Mutations of a nanobody against a Chloroflexota cytotoxin

Target sequence: MKFRPIQTFWKAYADLPADIKEQARVAFRRFQDGVEHPPFHPLLRIRKMQGHSDIWEGHVNLQYVFTFHIEYDSETGEPTYIFRNIGTHDIYRRP

Starting nanobody sequence: EVQLVESGGGLVQAGGSLRLSCVASGIDLSKRWMAWYRQPPGNERDWVATIVDDDTYYADSVKGRFTVSRDNAKNTLYLQMNSLEPEDTATYYCWDFWDDIWGQGTLVTVSS

This is the structural model for those sequences.
Amino acid sequence: MKFRPIQTFWKAYADLPADIKEQARVAFRRFQDGVEHPPFHPLLRIRKMQGHSDIWEGHVNLQYVFTFHIEYDSETGEPTYIFRNIGTHDIYRRP
Amino acid sequence: EVQLVESGGGLVQAGGSLRLSCVASGIDLSKRWMAWYRQPPGNERDWVATIVDDDTYYADSVKGRFTVSRDNAKNTLYLQMNSLEPEDTATYYCWDFWDDIWGQGTLVTVSS
């Protein structure tokens, strides 16, 4: 099971306030655990984004969110979770 | 047990080059989000570069001068630093995002 950032995500993560970076790592450990041992932790509030057929969102806290999409290996069916962006709800303009 | 050990730091003249190494044990670097950070004297740690598989990402301040790479056979992460400036003086750390594992760091001093 694989997890992969794109450049937008990593640059946005690197610019987060220090306490938000720590909360984000907690959220991503919860995410990883929920992938390996379903279901996702309730505080992540994972859902599909309205208006996007294949983009999902999750939550770091009440103000900070992250977005991802899922790619599947054509031979094995194994998912790769592509982290797209992280920040306040402003990222919905560039999910 | 996961360990990351940096080496290759030292004193270099402005305009010079250095190559840092980070040897990993207990993890397979090819499957991890690995990064270099640096901490200038008296400052917070700053992100420098990240590598995931073959994809690389750079802070604007080092883009075009620094190159991150890895050798999966040696389980080693590299940072090639060219055109060094005094502002690059810092302790450089390698870092595993998922487990939040840091190396002990290697000091780079760039003299003018």

The site on the cytotoxin combines helical residues, including Q7, W10, K11, Y13, A14, K21, R25 and F28, with the strand residues F3, R4, P5 and F83. In the starting nanobody, W33, W47, T50, W95 and F97 surround target W10, while D60 and D100 form salt bridges with target K11 and R25, respectively. Numbering is sequential along each chain and follows no antibody scheme.

Every structure and binding outcome described here is a computational prediction, not a measurement. Each variant is compared with its parent, the best design up to that point, and all mutations are in the nanobody.

(1) T50S and Y57S, both in CDR2, are together predicted to be strongly beneficial. S50 keeps the threonine's packing and hydrogen bond with target W10. Y57 lay against target I6 and Q7 and hydrogen-bonded to the P5 backbone, whereas S57 only grazes target R4 and P5. Nanobody Y37 and V52 gain contacts with target W10, although D100 loses its salt bridge. The smaller side chains may let the nanobody settle more snugly around the tryptophan. This variant becomes the parent.

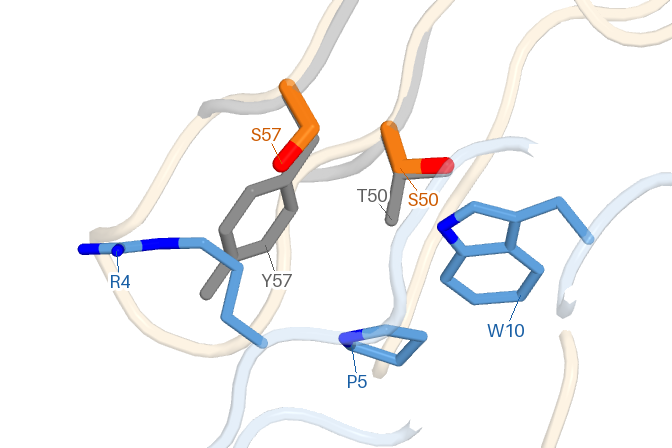
T50S and Y57S near target R4, P5 and W10, with the old binder laid onto the new pose (old side chains gray, new orange, target residues blue). Dashes in these pictures mark polar contacts in a single prediction; some don't hold up in repeat predictions, and the text doesn't count them.

(2) V52T, in CDR2, is predicted to be deleterious. Valine packs against target F3, P5 and W10. Threonine keeps the last two contacts but trades packing on F3 for a hydrogen bond to its backbone. This nonpolar patch probably suits a methyl group better than a hydroxyl, which is costly to strip of water. The parent is retained.

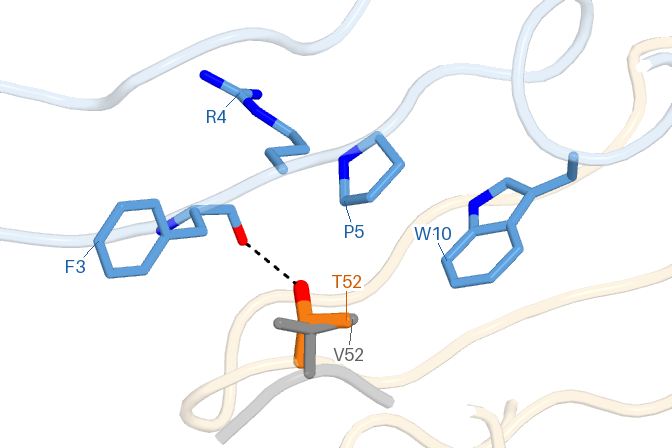
V52T beside target F3, R4, P5 and W10.

(3) Combining S57H in CDR2 with F97M in CDR3 is predicted to be highly deleterious. In the parent, S57 lies at the edge of the interface and F97 rests against target Y13, R25 and F28. The variant has no reliable binding pose and is dropped. Losing the flat ring may matter, but the two effects cannot be separated.

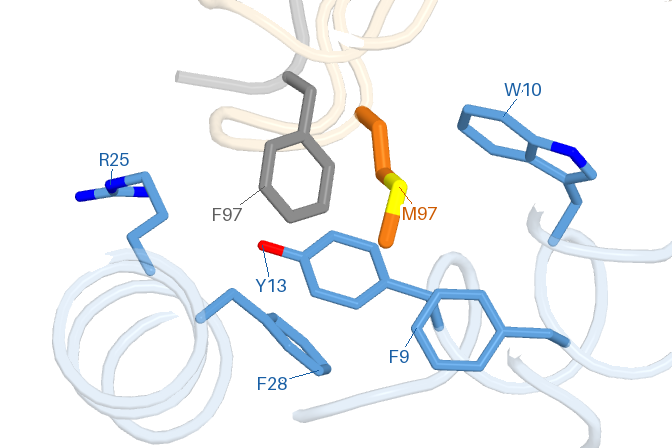
F97M with target F9, W10, Y13, R25 and F28.

(4) For D100Y, in CDR3, the predicted effect is strongly deleterious. The aspartate only brushes target K21 and R25, yet with tyrosine the nanobody cannot be placed confidently. A small acid plausibly suits these basic neighbors better than a bulky, neutral ring. D100 stays.

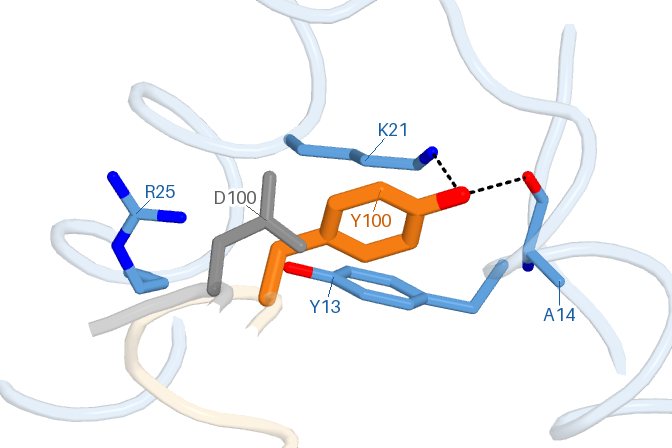
D100Y near target Y13, A14, K21 and R25.

(5) V52L together with D100E is predicted to be very deleterious. No dependable pose remains to compare with the parent's, in which V52 sits on target F3, P5 and W10 and D100 lies near target K21 and R25. Both mutations preserve chemical character while lengthening the side chain, so either may be a poor fit. Neither is kept.

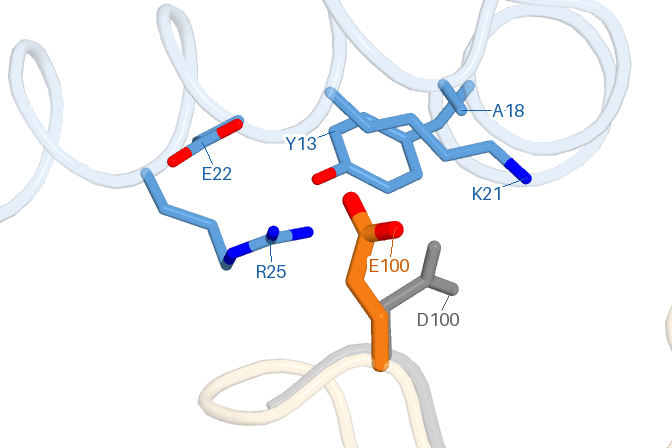
D100E near target Y13, A18, K21, E22 and R25, with the variant laid onto the earlier design's pose.

(6) D99S, in CDR3, is predicted to be beneficial. Neither aspartate nor serine makes a persistent contact with the target, so the contacts do not explain the gain. Removing a charge between nanobody W98 and D100 might affect the loop's conformation. S99 joins the parent.

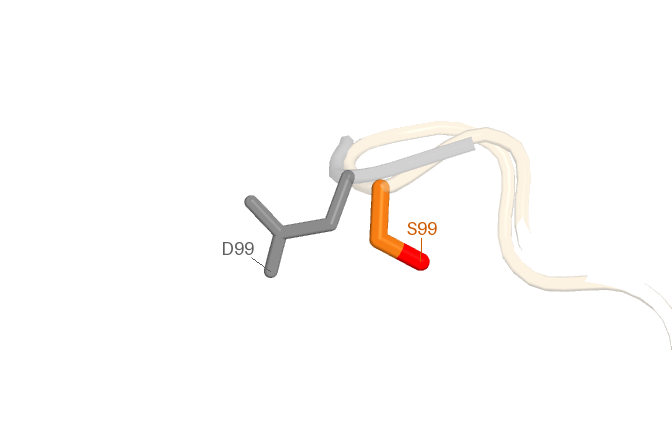
D99S, with no target residue close enough to be drawn.

(7) V52T, now alongside S99, is predicted to be deleterious. As in variant 2, threonine hydrogen-bonds to the backbone of target F3 in place of packing against that residue, and nanobody W33 gains contact with target W10. The repeat supports a preference for a nonpolar side chain, and valine is kept.

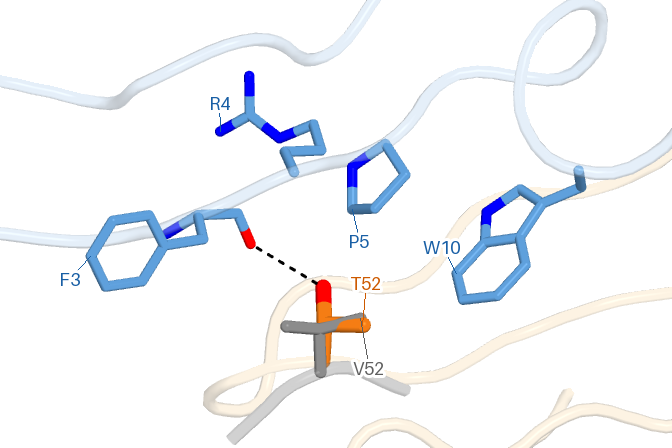
V52T among target F3, R4, P5 and W10.

(8) The reversions S50T and S57Y are jointly predicted to be strongly deleterious. T50 still hydrogen-bonds to target W10, and Y57 packs on target R4. However, nanobody V52 loses contact with target W10, D55 its salt bridge to target R4, and D60 its backbone hydrogen bond to target Q7. The added bulk appears to disturb neighboring contacts, and both serines remain.

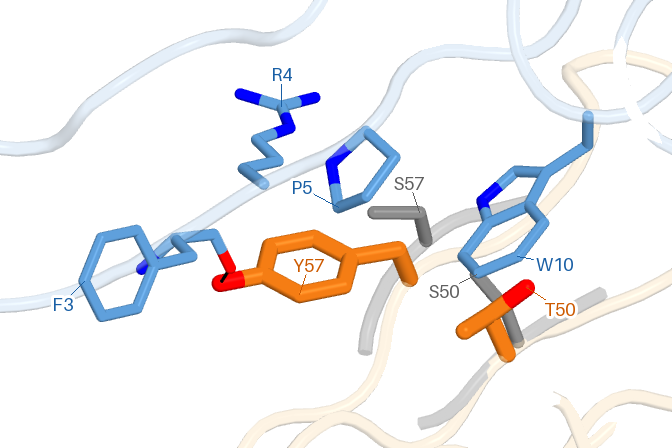
S50T and S57Y with target F3, R4, P5 and W10.

(9) Pairing D55S in CDR2 with F97Y is predicted to be severely deleterious. The first removes the acid that pairs with target R4, and the second adds a hydroxyl to the ring lying against target Y13, R25 and F28. Either could account for the lack of a credible pose. The parent is unchanged.

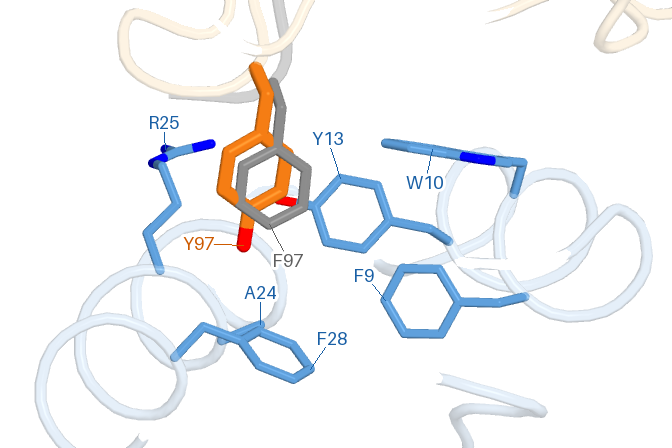
F97Y with target F9, W10, Y13, A24, R25 and F28.

(10) W98F, in CDR3, is predicted to be highly deleterious. W98 packs on target R25, F28 and R29 and makes a backbone hydrogen bond with R25. Phenylalanine touches target F28, R29 and Q32 but loses both R25 interactions, and the salt bridge from nanobody D46 to target K11 also breaks. The broader indole may be needed to hold the loop against this helix, so W98 is retained.

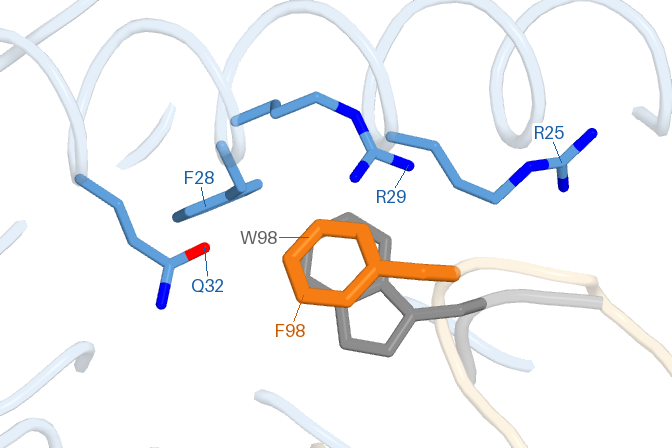
W98F against target R25, F28, R29 and Q32.

(11) With W33S in CDR1 and F97W, the prediction is strongly deleterious. W33 covers target F3 in the parent, which serine is probably too small to do, and an indole may crowd the space that F97 occupies beside target Y13, R25 and F28. The pose becomes too uncertain to tell which matters more, and the pair is discarded.

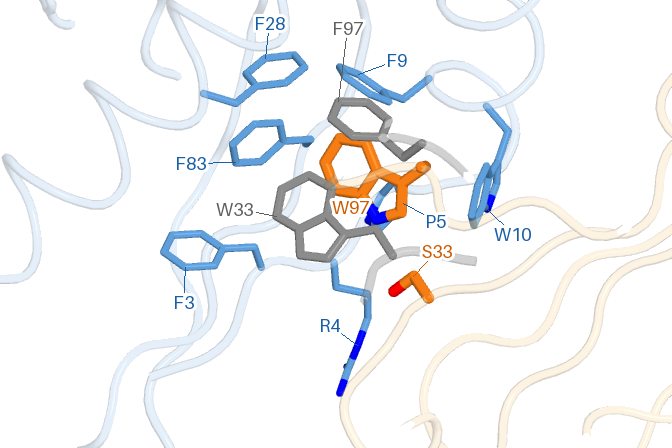
W33S and F97W with target F3, R4, P5, F9, W10, F28 and F83.

(12) S50T alone is predicted to be strongly deleterious. Threonine still packs on target W10 but here lacks serine's hydrogen bond. Because that bond survives in variant 8, which also fares poorly, the extra methyl group is the likelier common cause. Serine stays.

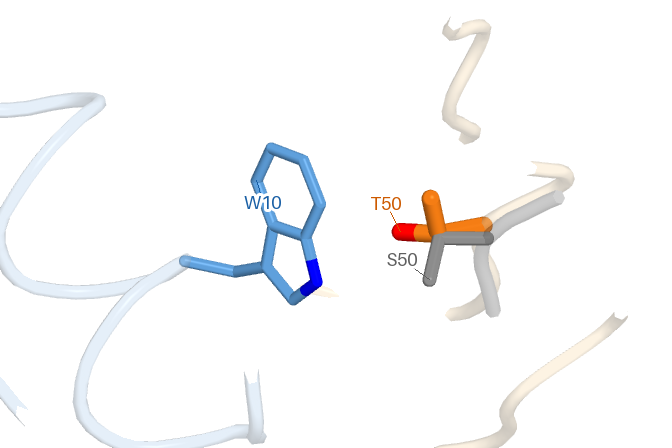
S50T next to target W10.

(13) S50W combined with F97W is predicted to be very deleterious, and no trustworthy pose emerges. One indole replaces the small hydrogen-bonding partner of target W10, and the other replaces the phenyl ring against target Y13, R25 and F28. Crowding is plausible at either position. Neither mutation is carried forward.

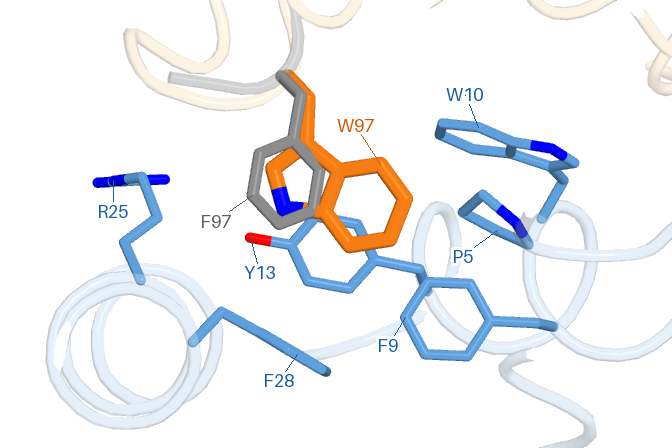
F97W near target P5, F9, W10, Y13, R25 and F28, with the variant laid onto the earlier design's pose.

(14) The predicted effect of S50P is strongly deleterious. Proline packs on target W10 but has no hydroxyl to reproduce serine's hydrogen bond. Nanobody Y37 also loses its hydrogen bond to the target W10 backbone and its contact with target A14, while D46 parts from target K11. The rigid ring may shift the nanobody on this helix. The parent stands.

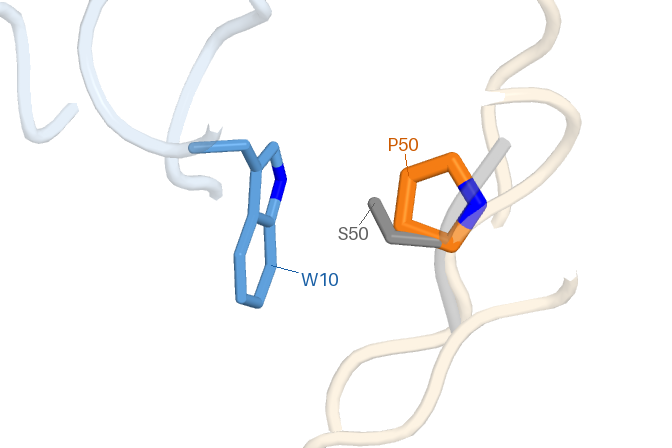
S50P next to target W10.

(15) F97I is predicted to be highly deleterious. Isoleucine keeps contact with target Y13 and gains target W10, but no longer reaches target R25 or F28. A phenyl ring seems to span the two helices in a way that a shorter, branched chain cannot. F97 is kept.

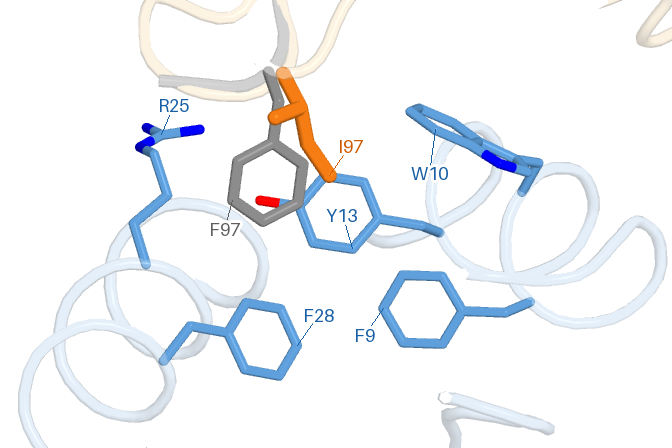
F97I with target F9, W10, Y13, R25 and F28.

(16) D53V in CDR2 and W95T in CDR3 are together predicted to be beneficial. D53 only skims target F3, W95 packs on target W10 and Y13, and neither replacement holds a lasting contact. Nanobody A35 now meets target W10 and W33 extends to target P5 and F83, while V52 leaves W10. The same gains appear in variant 15, so they do not by themselves explain the benefit, and neither mutation can be credited alone. Both are adopted.

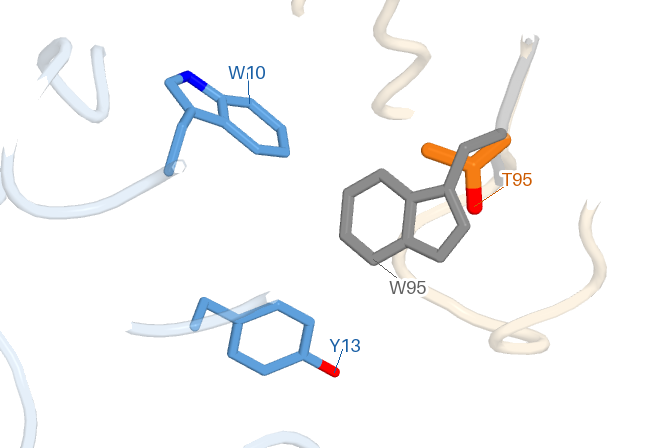
W95T near target W10 and Y13.

Variant 16 is the best design overall, carrying T50S, D53V, Y57S, W95T and D99S. It is predicted to be a large improvement on the start, and its interface is modelled with confidence.

Final nanobody sequence: EVQLVESGGGLVQAGGSLRLSCVASGIDLSKRWMAWYRQPPGNERDWVASIVVDDTSYADSVKGRFTVSRDNAKNTLYLQMNSLEPEDTATYYCTDFWSDIWGQGTLVTVSS

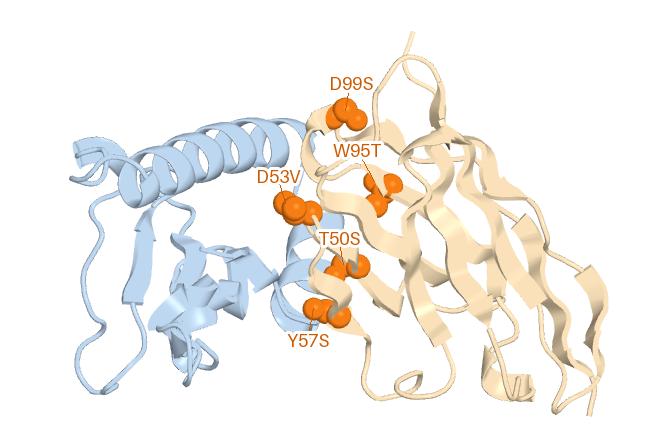
The final complex, with the target pale blue, the binder pale orange and side chains that differ from the start as orange spheres.

The predictions favor a binder that encloses target W10 without crowding it, here through A35, Y37, W47, S50 and F97. Position 50 does best with a small hydrogen-bonding serine, and poorly with threonine or proline. The target's F3, P5 and F83 patch is covered by W33 and V52, with nonpolar valine preferred over threonine. Against the helix bearing target R25 and F28, the models favor phenylalanine at 97 and tryptophan at 98, and disfavor shrinking them to isoleucine and phenylalanine, respectively.

Acidic side chains complement the basic rim in the final model: E44 and D46 pair with target K11, D55 with target R4, and D100 with target K21. Of these, only D100 is mutated alone, and tyrosine there is disfavored. Serine is preferred to aspartate at 99, away from the target. Overall, the predictions argue against adding bulk around target W10, or giving up nonpolar packing on target F3 for an extra hydrogen bond.